Engineer: A lone tryptophan stands on a strand in this site, among hydrophobic and charged neighbours. The target is an SH3 domain-containing protein from Propionibacteriales, and the binder is a helical minibinder of 67 residues.

Target sequence: MYRSTVKTALTVTAAVAATLALPLAPASAAPVEPSAKGVVVAKGGLIGHVRPSTHAPANYTFPNGSAVTLDCKVPGPVVGGNPRWYLVVAEGDANWVSARYVRNVGPAPEPCDPSDGTFSARTTAALKKRLGPTTADTSAGTYAKGQRFRVQCYTDSGQKWYLTSTSRWVRAKYVKTSSAVRYCSNL

Starting binder: MFSRLEILKNFDFNKWQAERRLKYFRLYLEKLYEEAVKSGSKEAFEYFLKQQKEFKEMIEYFEKNYV

This is the structural model for those sequences.
């Protein structure tokens, strides 16, 4: 079996190569940006923390008047009567801020973890309920020994703490629960 | 001023938090690249390259330790 090959040579005018030295494009993500928006309203700026707590290290300061994207919300330490914290995106990083100093533009963001409700709990001693998950956080009252209440989740950074359904923090050491409590996935 | 990575290495993130940060690290680099191309500015290009170097380190760390 044979096959003849026909060659056609055409002179092609070479286009002058562009001399632009563009950087390599970053890998494309399939981006769905959060849709919730807000404006920072905080004289002197709003501190963004690595965790949703006033005692967590500062990572960023949002200028007053900044337009910000609000990813999601969690309960956290009460600031100015407000127990809500937002995950805010700026300059490629995600930072936790008190929602007290954010004016929403349209709907509030969704909860960061919209998972199942609360867990039954009871104190084993008189127990302070605090504005944050440390012994340095201000007490906002006391549960009596044997008092029943609801918890949402736990965190652990040396000591285990429960977040209550009323946005208070209690030491897990003095609390019995009817089942294992889930981790606070956004803390 | 602390390095972003130095601060973040001191904390345990759960998988959810780490994936959220990775998403935003990548989106930011995409944004800076688009802005540099649109402006044609040498300064914007140099800023992008500087950020890309730092953010690649953060992305690598988070992928290795959490994903």
């Amino acid at each position: 079996m044979y096959r003849s090959t026909v060659k056609t040579a055409l002179t092609v005018t070479a286009a002058v190569a562009a001399t632009l030295a563009l950087p390599l494009a970053p890998a494309s993500a399939a981006p769905v940006e959060p849709s919730a928006k807000g404006v920072v309203v905080a004289k002197g700026g709003l501190i963004g923390h690595v965790r949703p707590s006033t005692h967590a290290p500062a990572n960023y300061t949002f200028p007053n008047g900044s337009a910000v994207t609000l990813d999601c919300k969690v309960p956290g330490p009460v600031v100015g009567g407000n127990p809500r914290w937002y995950l805010v995106v700026a300059e490629g990083d995600a930072n936790w801020v008190s929602a007290r100093y954010v004016r929403n533009v349209g709907p509030a963001p969704e909860p960061c973890d919209p998972s199942d409700g609360t867990f039954s709990a009871r104190t084993t001693a008189a127990l302070k309920k605090r504005l944050g998950p440390t012994t340095a956080d201000t007490s906002a009252g006391t549960y009596a020994k044997g008092q029943r209440f609801r918890v949402q989740c736990y965190t652990d950074s040396g000591q285990k703490w429960y977040l209550t359904s009323t946005s208070r923090w209690v030491r897990a050491k003095y609390v019995k629960t009817s089942s294992a409590v889930r981790y606070c996935s956004n803390l | 001023m602390f390095s972003r990575l130095e601060i973040l290495k001191n904390f345990d993130f759960n998988k959810w938090q780490a994936e959220r940060r990775l998403k935003y690290f990548r989106l930011y680099l995409e944004k800076l690249y688009e802005e540099a191309v649109k402006s044609g500015s040498k300064e914007a290009f140099e800023y992008f390259l500087k950020q890309q170097k730092e953010f690649k380190e953060m992305i690598e760390y988070f992928e290795k330790n959490y994903v």

What kind of evidence do we have?

Analyst: Every structure and outcome is computed, with no experiment behind it. Each variant mutates the binder and is compared with the working design, the best one so far.

Engineer: Phe2, in a loop, has no steady target contact. Is binding diminished in the Phe2 to Tyr variant?

Analyst: Yes, predicted binding is greatly diminished. The complex has no reliable pose, and the contacts don't explain why one added hydroxyl matters.

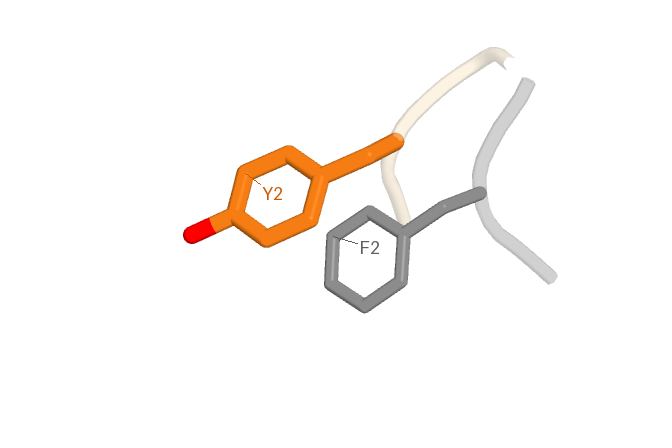
Phe2 to Tyr, with no target residue near enough to draw; close-ups show old side chains gray, new ones orange and target residues blue. Throughout, dashed lines are the polar contacts of just the one model drawn; the discussion ignores those that don't recur across predictions.

Engineer: Tyr33, on helix 2, hydrogen-bonds to the backbone of target Pro23 and rests against that residue, Ala25 and Pro26. Does Tyr33 to Phe weaken the interaction?

Analyst: Yes, the predicted interaction weakens, and the binder's placement becomes uncertain. Phe keeps the ring but lacks the hydroxyl, so the lost hydrogen bond is a plausible cause.

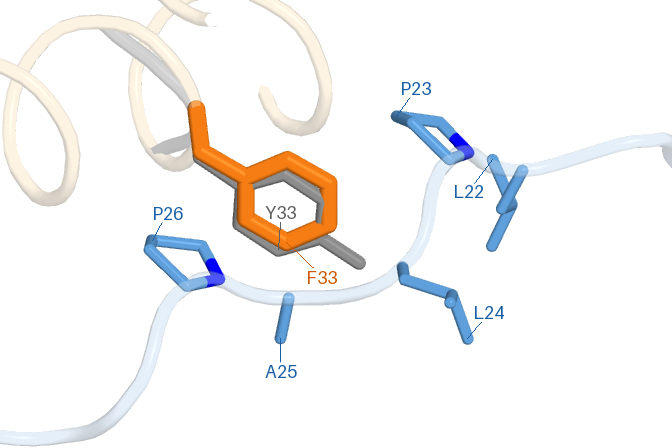
Tyr33 to Phe beside target Pro23, Ala25 and Pro26.

Engineer: Loop residue Asn14 lies against target Tyr183 and Ser185, while Gln17 on helix 2 hydrogen-bonds to the backbone of target Leu187. Is Asn14 to Pro with Gln17 to Leu beneficial, detrimental or neutral?

Analyst: Beneficial, by prediction, and this becomes the working design. Pro14 keeps the Tyr183 contact, and Leu17 grazes target Leu87, Ala94 and Trp96. The binder shifts, losing some packing at its Tyr24 and Leu27. Proline may stiffen the loop and leucine may suit those nonpolar neighbours, but neither can be credited alone.

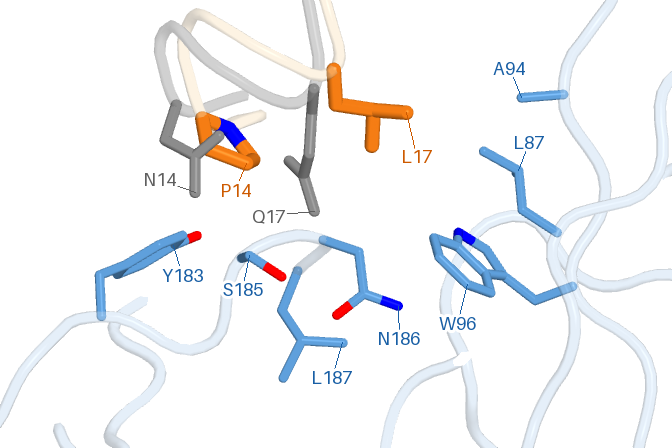
Asn14 to Pro and Gln17 to Leu, with target Leu87, Trp96, Tyr183 and Leu187.

Engineer: Trp16, on helix 2, sits against target Trp96, Cys112 and Ser185. Is binding diminished with Trp16 to Glu?

Analyst: Yes, sharply in the prediction, with no dependable pose. A small charged side chain probably cannot replace the broad indole on this largely nonpolar patch.

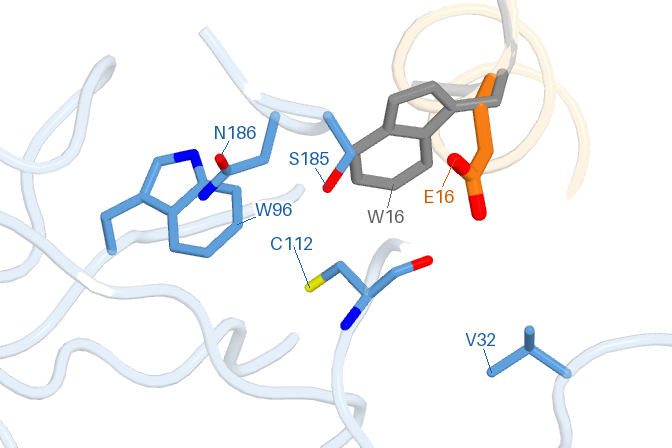
Trp16 to Glu near target Trp96, Cys112 and Ser185.

Engineer: Glu30, also on helix 2, makes no lasting target contact. Does Glu30 to Gly weaken the interaction?

Analyst: Yes, the modelled interaction is much weaker and the docking uncertain. No lost contact accounts for it, but glycine may destabilize the helix that carries most of the interface.

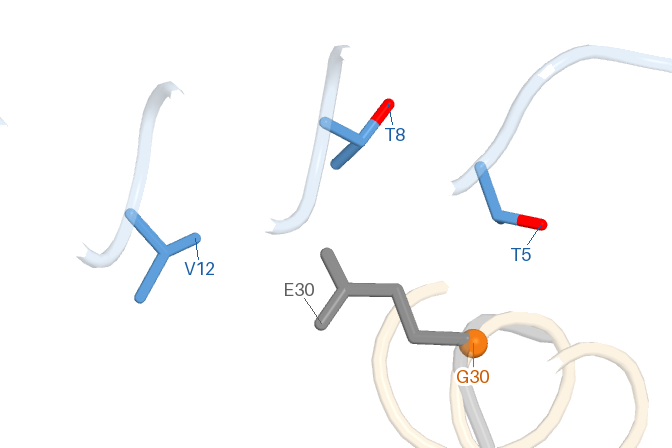
Glu30 to Gly with target Thr5, Thr8 and Val12.

Engineer: Gln52, on helix 3, also lacks a steady partner on the target. Which label fits Gln52 to Lys?

Analyst: Strongly detrimental, as computed. No convincing pose emerges, and the contacts offer no reason.

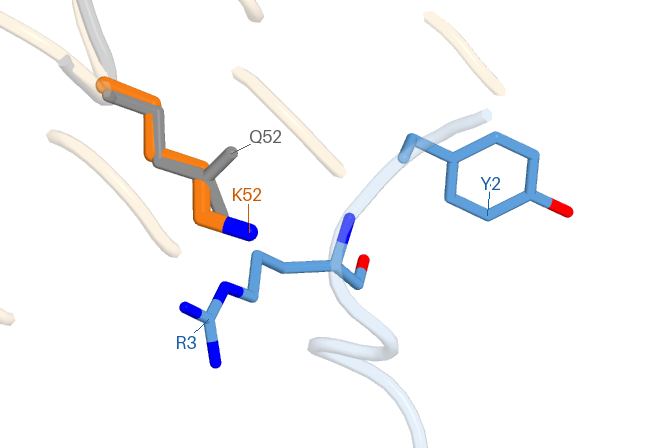
Gln52 to Lys near target Tyr2 and Arg3.

Engineer: Back to Trp16, which covers target Trp96, Cys112 and Ser185. Is binding diminished with Trp16 to His?

Analyst: Yes, expected binding drops steeply, and the pose is unresolved. Histidine is aromatic but smaller and more polar, so a ring alone seems insufficient.

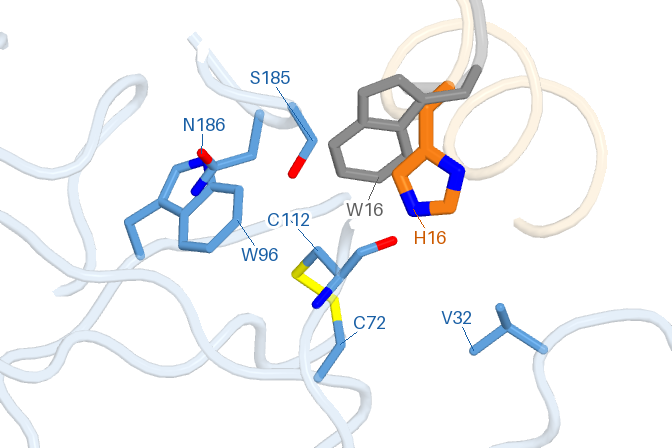
Trp16 to His near target Cys72, Trp96 and Cys112.

Engineer: Trp16 has those same partners, and Arg20, a helical turn along, forms a salt bridge with target Asp71. Does Trp16 to Val with Arg20 to Trp weaken the interaction?

Analyst: Yes, heavily in the model, which cannot place the binder with confidence. The pair removes both the large ring at 16 and the charge at 20. Either loss could matter, and this variant cannot separate them.

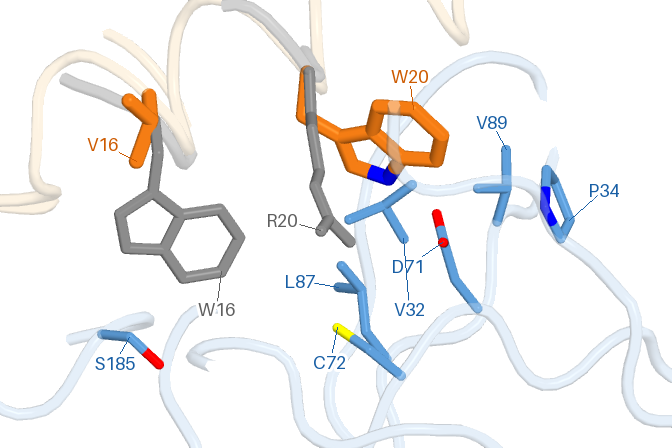
Trp16 to Val and Arg20 to Trp, with target Asp71, Cys72 and Leu87.

Engineer: Arg21, on helix 2, forms a salt bridge with target Asp93 and leans on Ala94. What label does Arg21 to Lys get?

Analyst: Highly beneficial in the prediction, so it joins the working design. Lys21 keeps the salt bridge and hydrogen-bonds to the Ala94 backbone. As the pose shifts, binder Arg4 gains a hydrogen bond to the backbone of target Gly92, Ile7 reaches target Asn59, and Trp16 reaches target Cys72, though binder Phe25 and Phe55 lose some packing. Lysine's compact charged tip may fit this loop better.

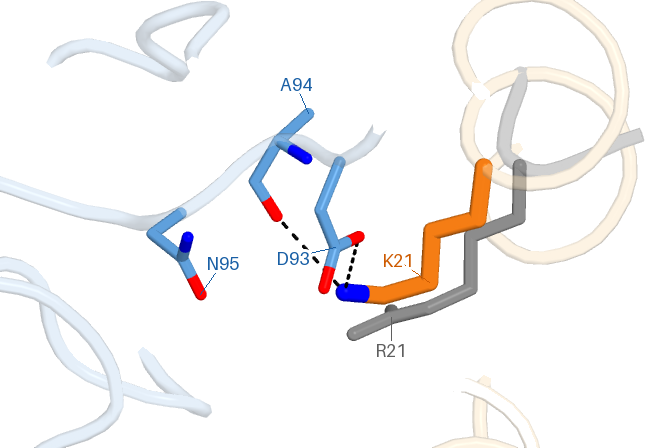
Arg21 to Lys beside target Asp93, Ala94 and Asn95.

Engineer: Ile7, on helix 1, now touches target Asn59. Is binding diminished with Ile7 to Leu?

Analyst: Yes, predicted binding is diminished. Leu7 still meets Asn59, but the binder moves. Its Phe25 and Phe55 regain their packing, while its Arg4 loses the bond to target Gly92 and its Tyr24 leaves target Asp93. The different branching may alter how helix 1 sits.

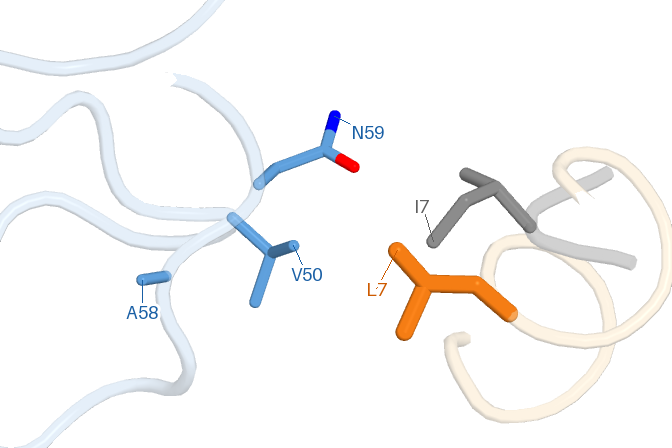
Ile7 to Leu with target Val50, Ala58 and Asn59.

Engineer: In this working design, Trp16 contacts target Cys72, Leu87, Trp96 and Cys112. Does Trp16 to His weaken the interaction here?

Analyst: Yes, the computed interaction is again far weaker, without a settled pose. The patch appears to need a large nonpolar face in this arrangement too.

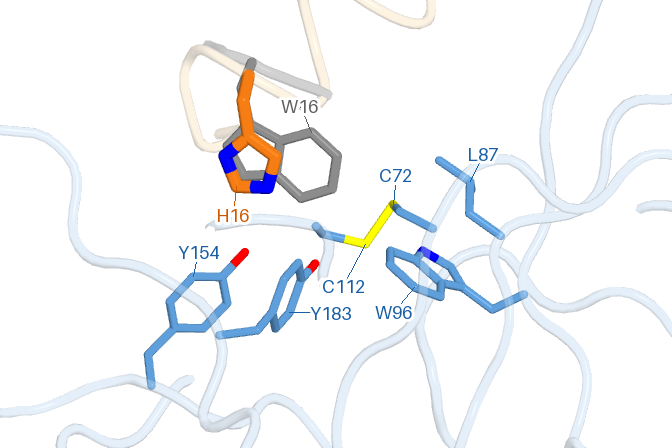
Trp16 to His among target Cys72, Leu87, Trp96 and Cys112.

Engineer: Lys23, on helix 2, only brushes target Glu33 and Pro34. Is Lys23 to Ile beneficial, detrimental or neutral?

Analyst: About neutral by prediction, so Lys23 stays. Ile23 meets target Ser28, and the shifted binder picks up target Leu22 and Leu24 while its Tyr24 leaves target Asp93. Those added contacts bring no clear gain, which suggests a tolerant edge of the interface.

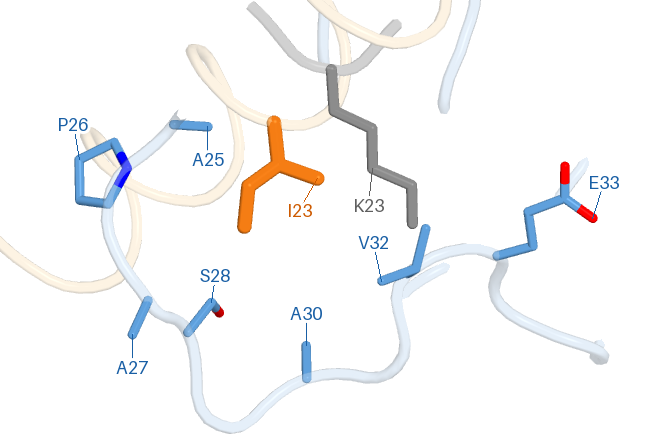
Lys23 to Ile near target Pro26, Ser28 and Glu33.

Engineer: Glu19, on the same helix, rests on target Pro26. Is binding diminished with Glu19 to Arg?

Analyst: Yes, modelled binding falls. Arg19 finds no steady partner, and the binder moves much as it does with Leu7, also losing the contact between its Ile7 and target Asn59. The charge reversal may disturb a helix already rich in basic residues.

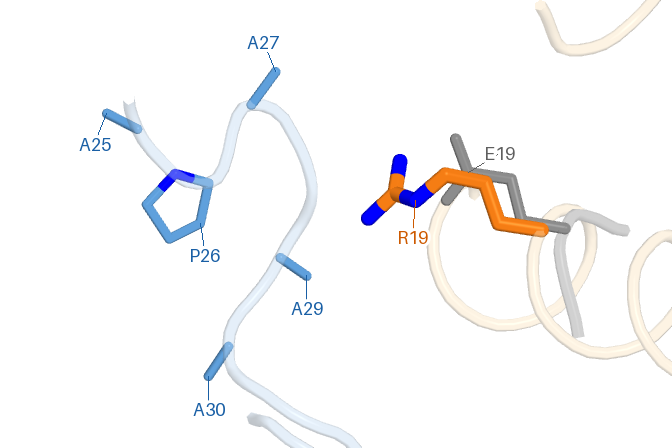
Glu19 to Arg near target Ala25, Pro26 and Ala27.

Engineer: Phe25, on helix 2, shares a backbone-to-backbone hydrogen bond with target Gly92. Does Phe25 to Trp weaken the interaction?

Analyst: Yes, it is predicted to weaken it greatly. Trp25 hydrogen-bonds to the Gly92 backbone and presses against that residue, and binder Leu27 reaches target Pro31. However, binder Arg4 loses its bonds to the backbone of target Glu91 and Gly92, and Ile7 leaves target Asn59. The bulkier ring probably pushes helix 1 out of position.

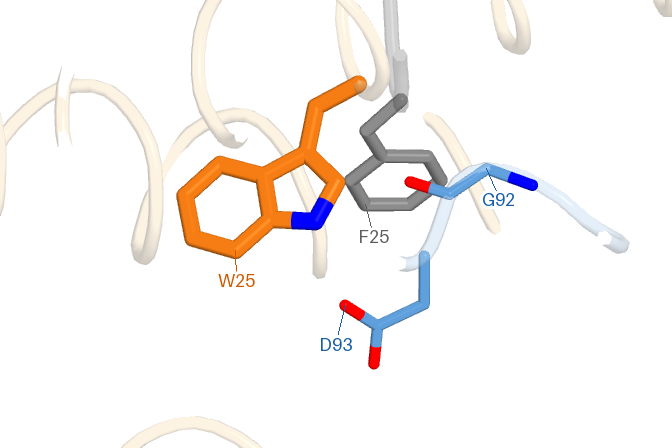
Phe25 to Trp beside target Gly92 and Asp93.

Engineer: Leu17 lies against target Leu87 and Trp96. Which label fits Leu17 to Glu?

Analyst: Beneficial, as modelled, and the working design takes it on. Glu17 still lies against Trp96, but also hydrogen-bonds to it and forms a salt bridge with target Arg51. The binder resettles, with its Ile7, Phe13 and Trp16 reaching target Pro57, Arg51 and Val74 respectively, and the contacts gained with Lys21 at target Gly92, Asn59 and Cys72 give way. This spot looks nonpolar, yet it offers a positive charge and an indole NH that leucine cannot use, which likely explains the gain.

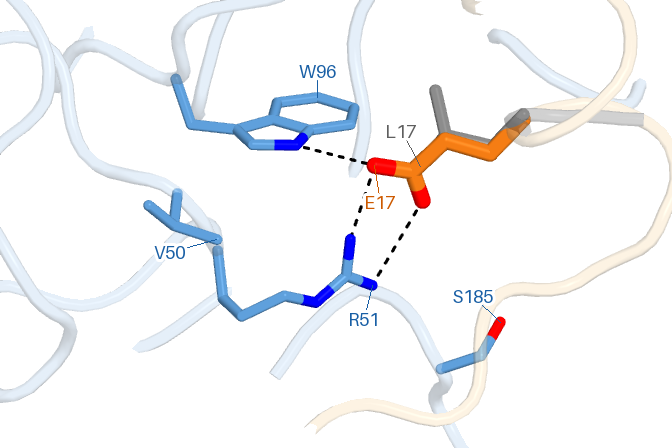
Leu17 to Glu with target Val50, Arg51 and Trp96.

Engineer: Neither Phe2 in its loop nor Leu49 on helix 3 steadily touches the target. Is binding diminished by Phe2 to Tyr with Leu49 to Glu?

Analyst: Yes, expected binding is diminished. Neither new residue holds a target contact. Binder Arg20 pairs with target Asp71, but Trp16 loses target Val74 and Tyr24 loses target Leu87. The effect seems indirect and cannot be assigned to either mutation.

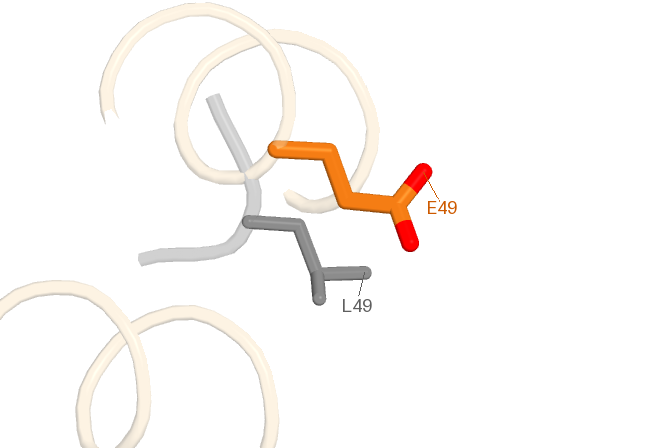
Leu49 to Glu, with no target residue close enough to draw.

Engineer: Which design comes out best overall?

Analyst: The one carrying Asn14 to Pro, Gln17 to Glu (by way of Leu) and Arg21 to Lys. Its predicted interface is confident and far better than the starting one.

Final binder: MFSRLEILKNFDFPKWEAERKLKYFRLYLEKLYEEAVKSGSKEAFEYFLKQQKEFKEMIEYFEKNYV

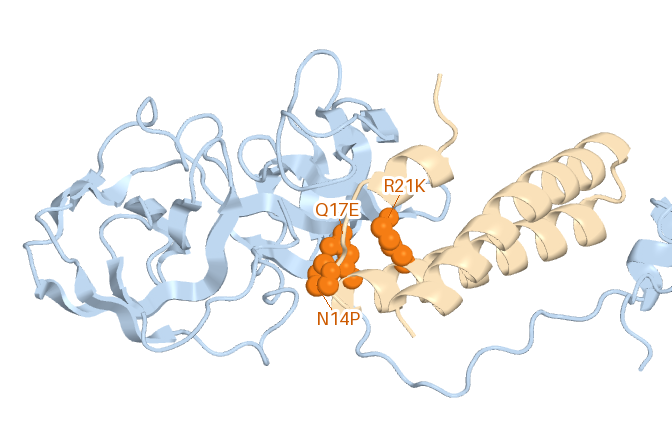
The final complex, with the target pale blue, the binder pale orange and side chains that differ from the start as orange spheres.

Engineer: What does this target want from a binder?

Analyst: The predictions favor an interface built on helix 2. They keep tryptophan at binder position 16, covering target Val74, Trp96, Cys112 and Asp113. They prefer glutamate at 17 for target Arg51 and Trp96, and lysine over arginine at 21 for target Asp93. Phenylalanine suits 25, also against Asp93, and tyrosine suits 33.

Binder Tyr24 hydrogen-bonds to target Asp71 and covers Leu87, Val89 and Ala94. Binder Tyr28 lies along target Glu91 and Gly92, and binder Phe11 spans target Val50, Arg51 and Pro57. These three are never mutated, so their importance is inferred from contacts alone.

The predictions argue against smaller or polar residues at 16, extra bulk at 25, leucine for Ile7, arginine at 19 and glycine at 30. Even positions without steady target contacts, such as 2 and 52, are not safe to change freely.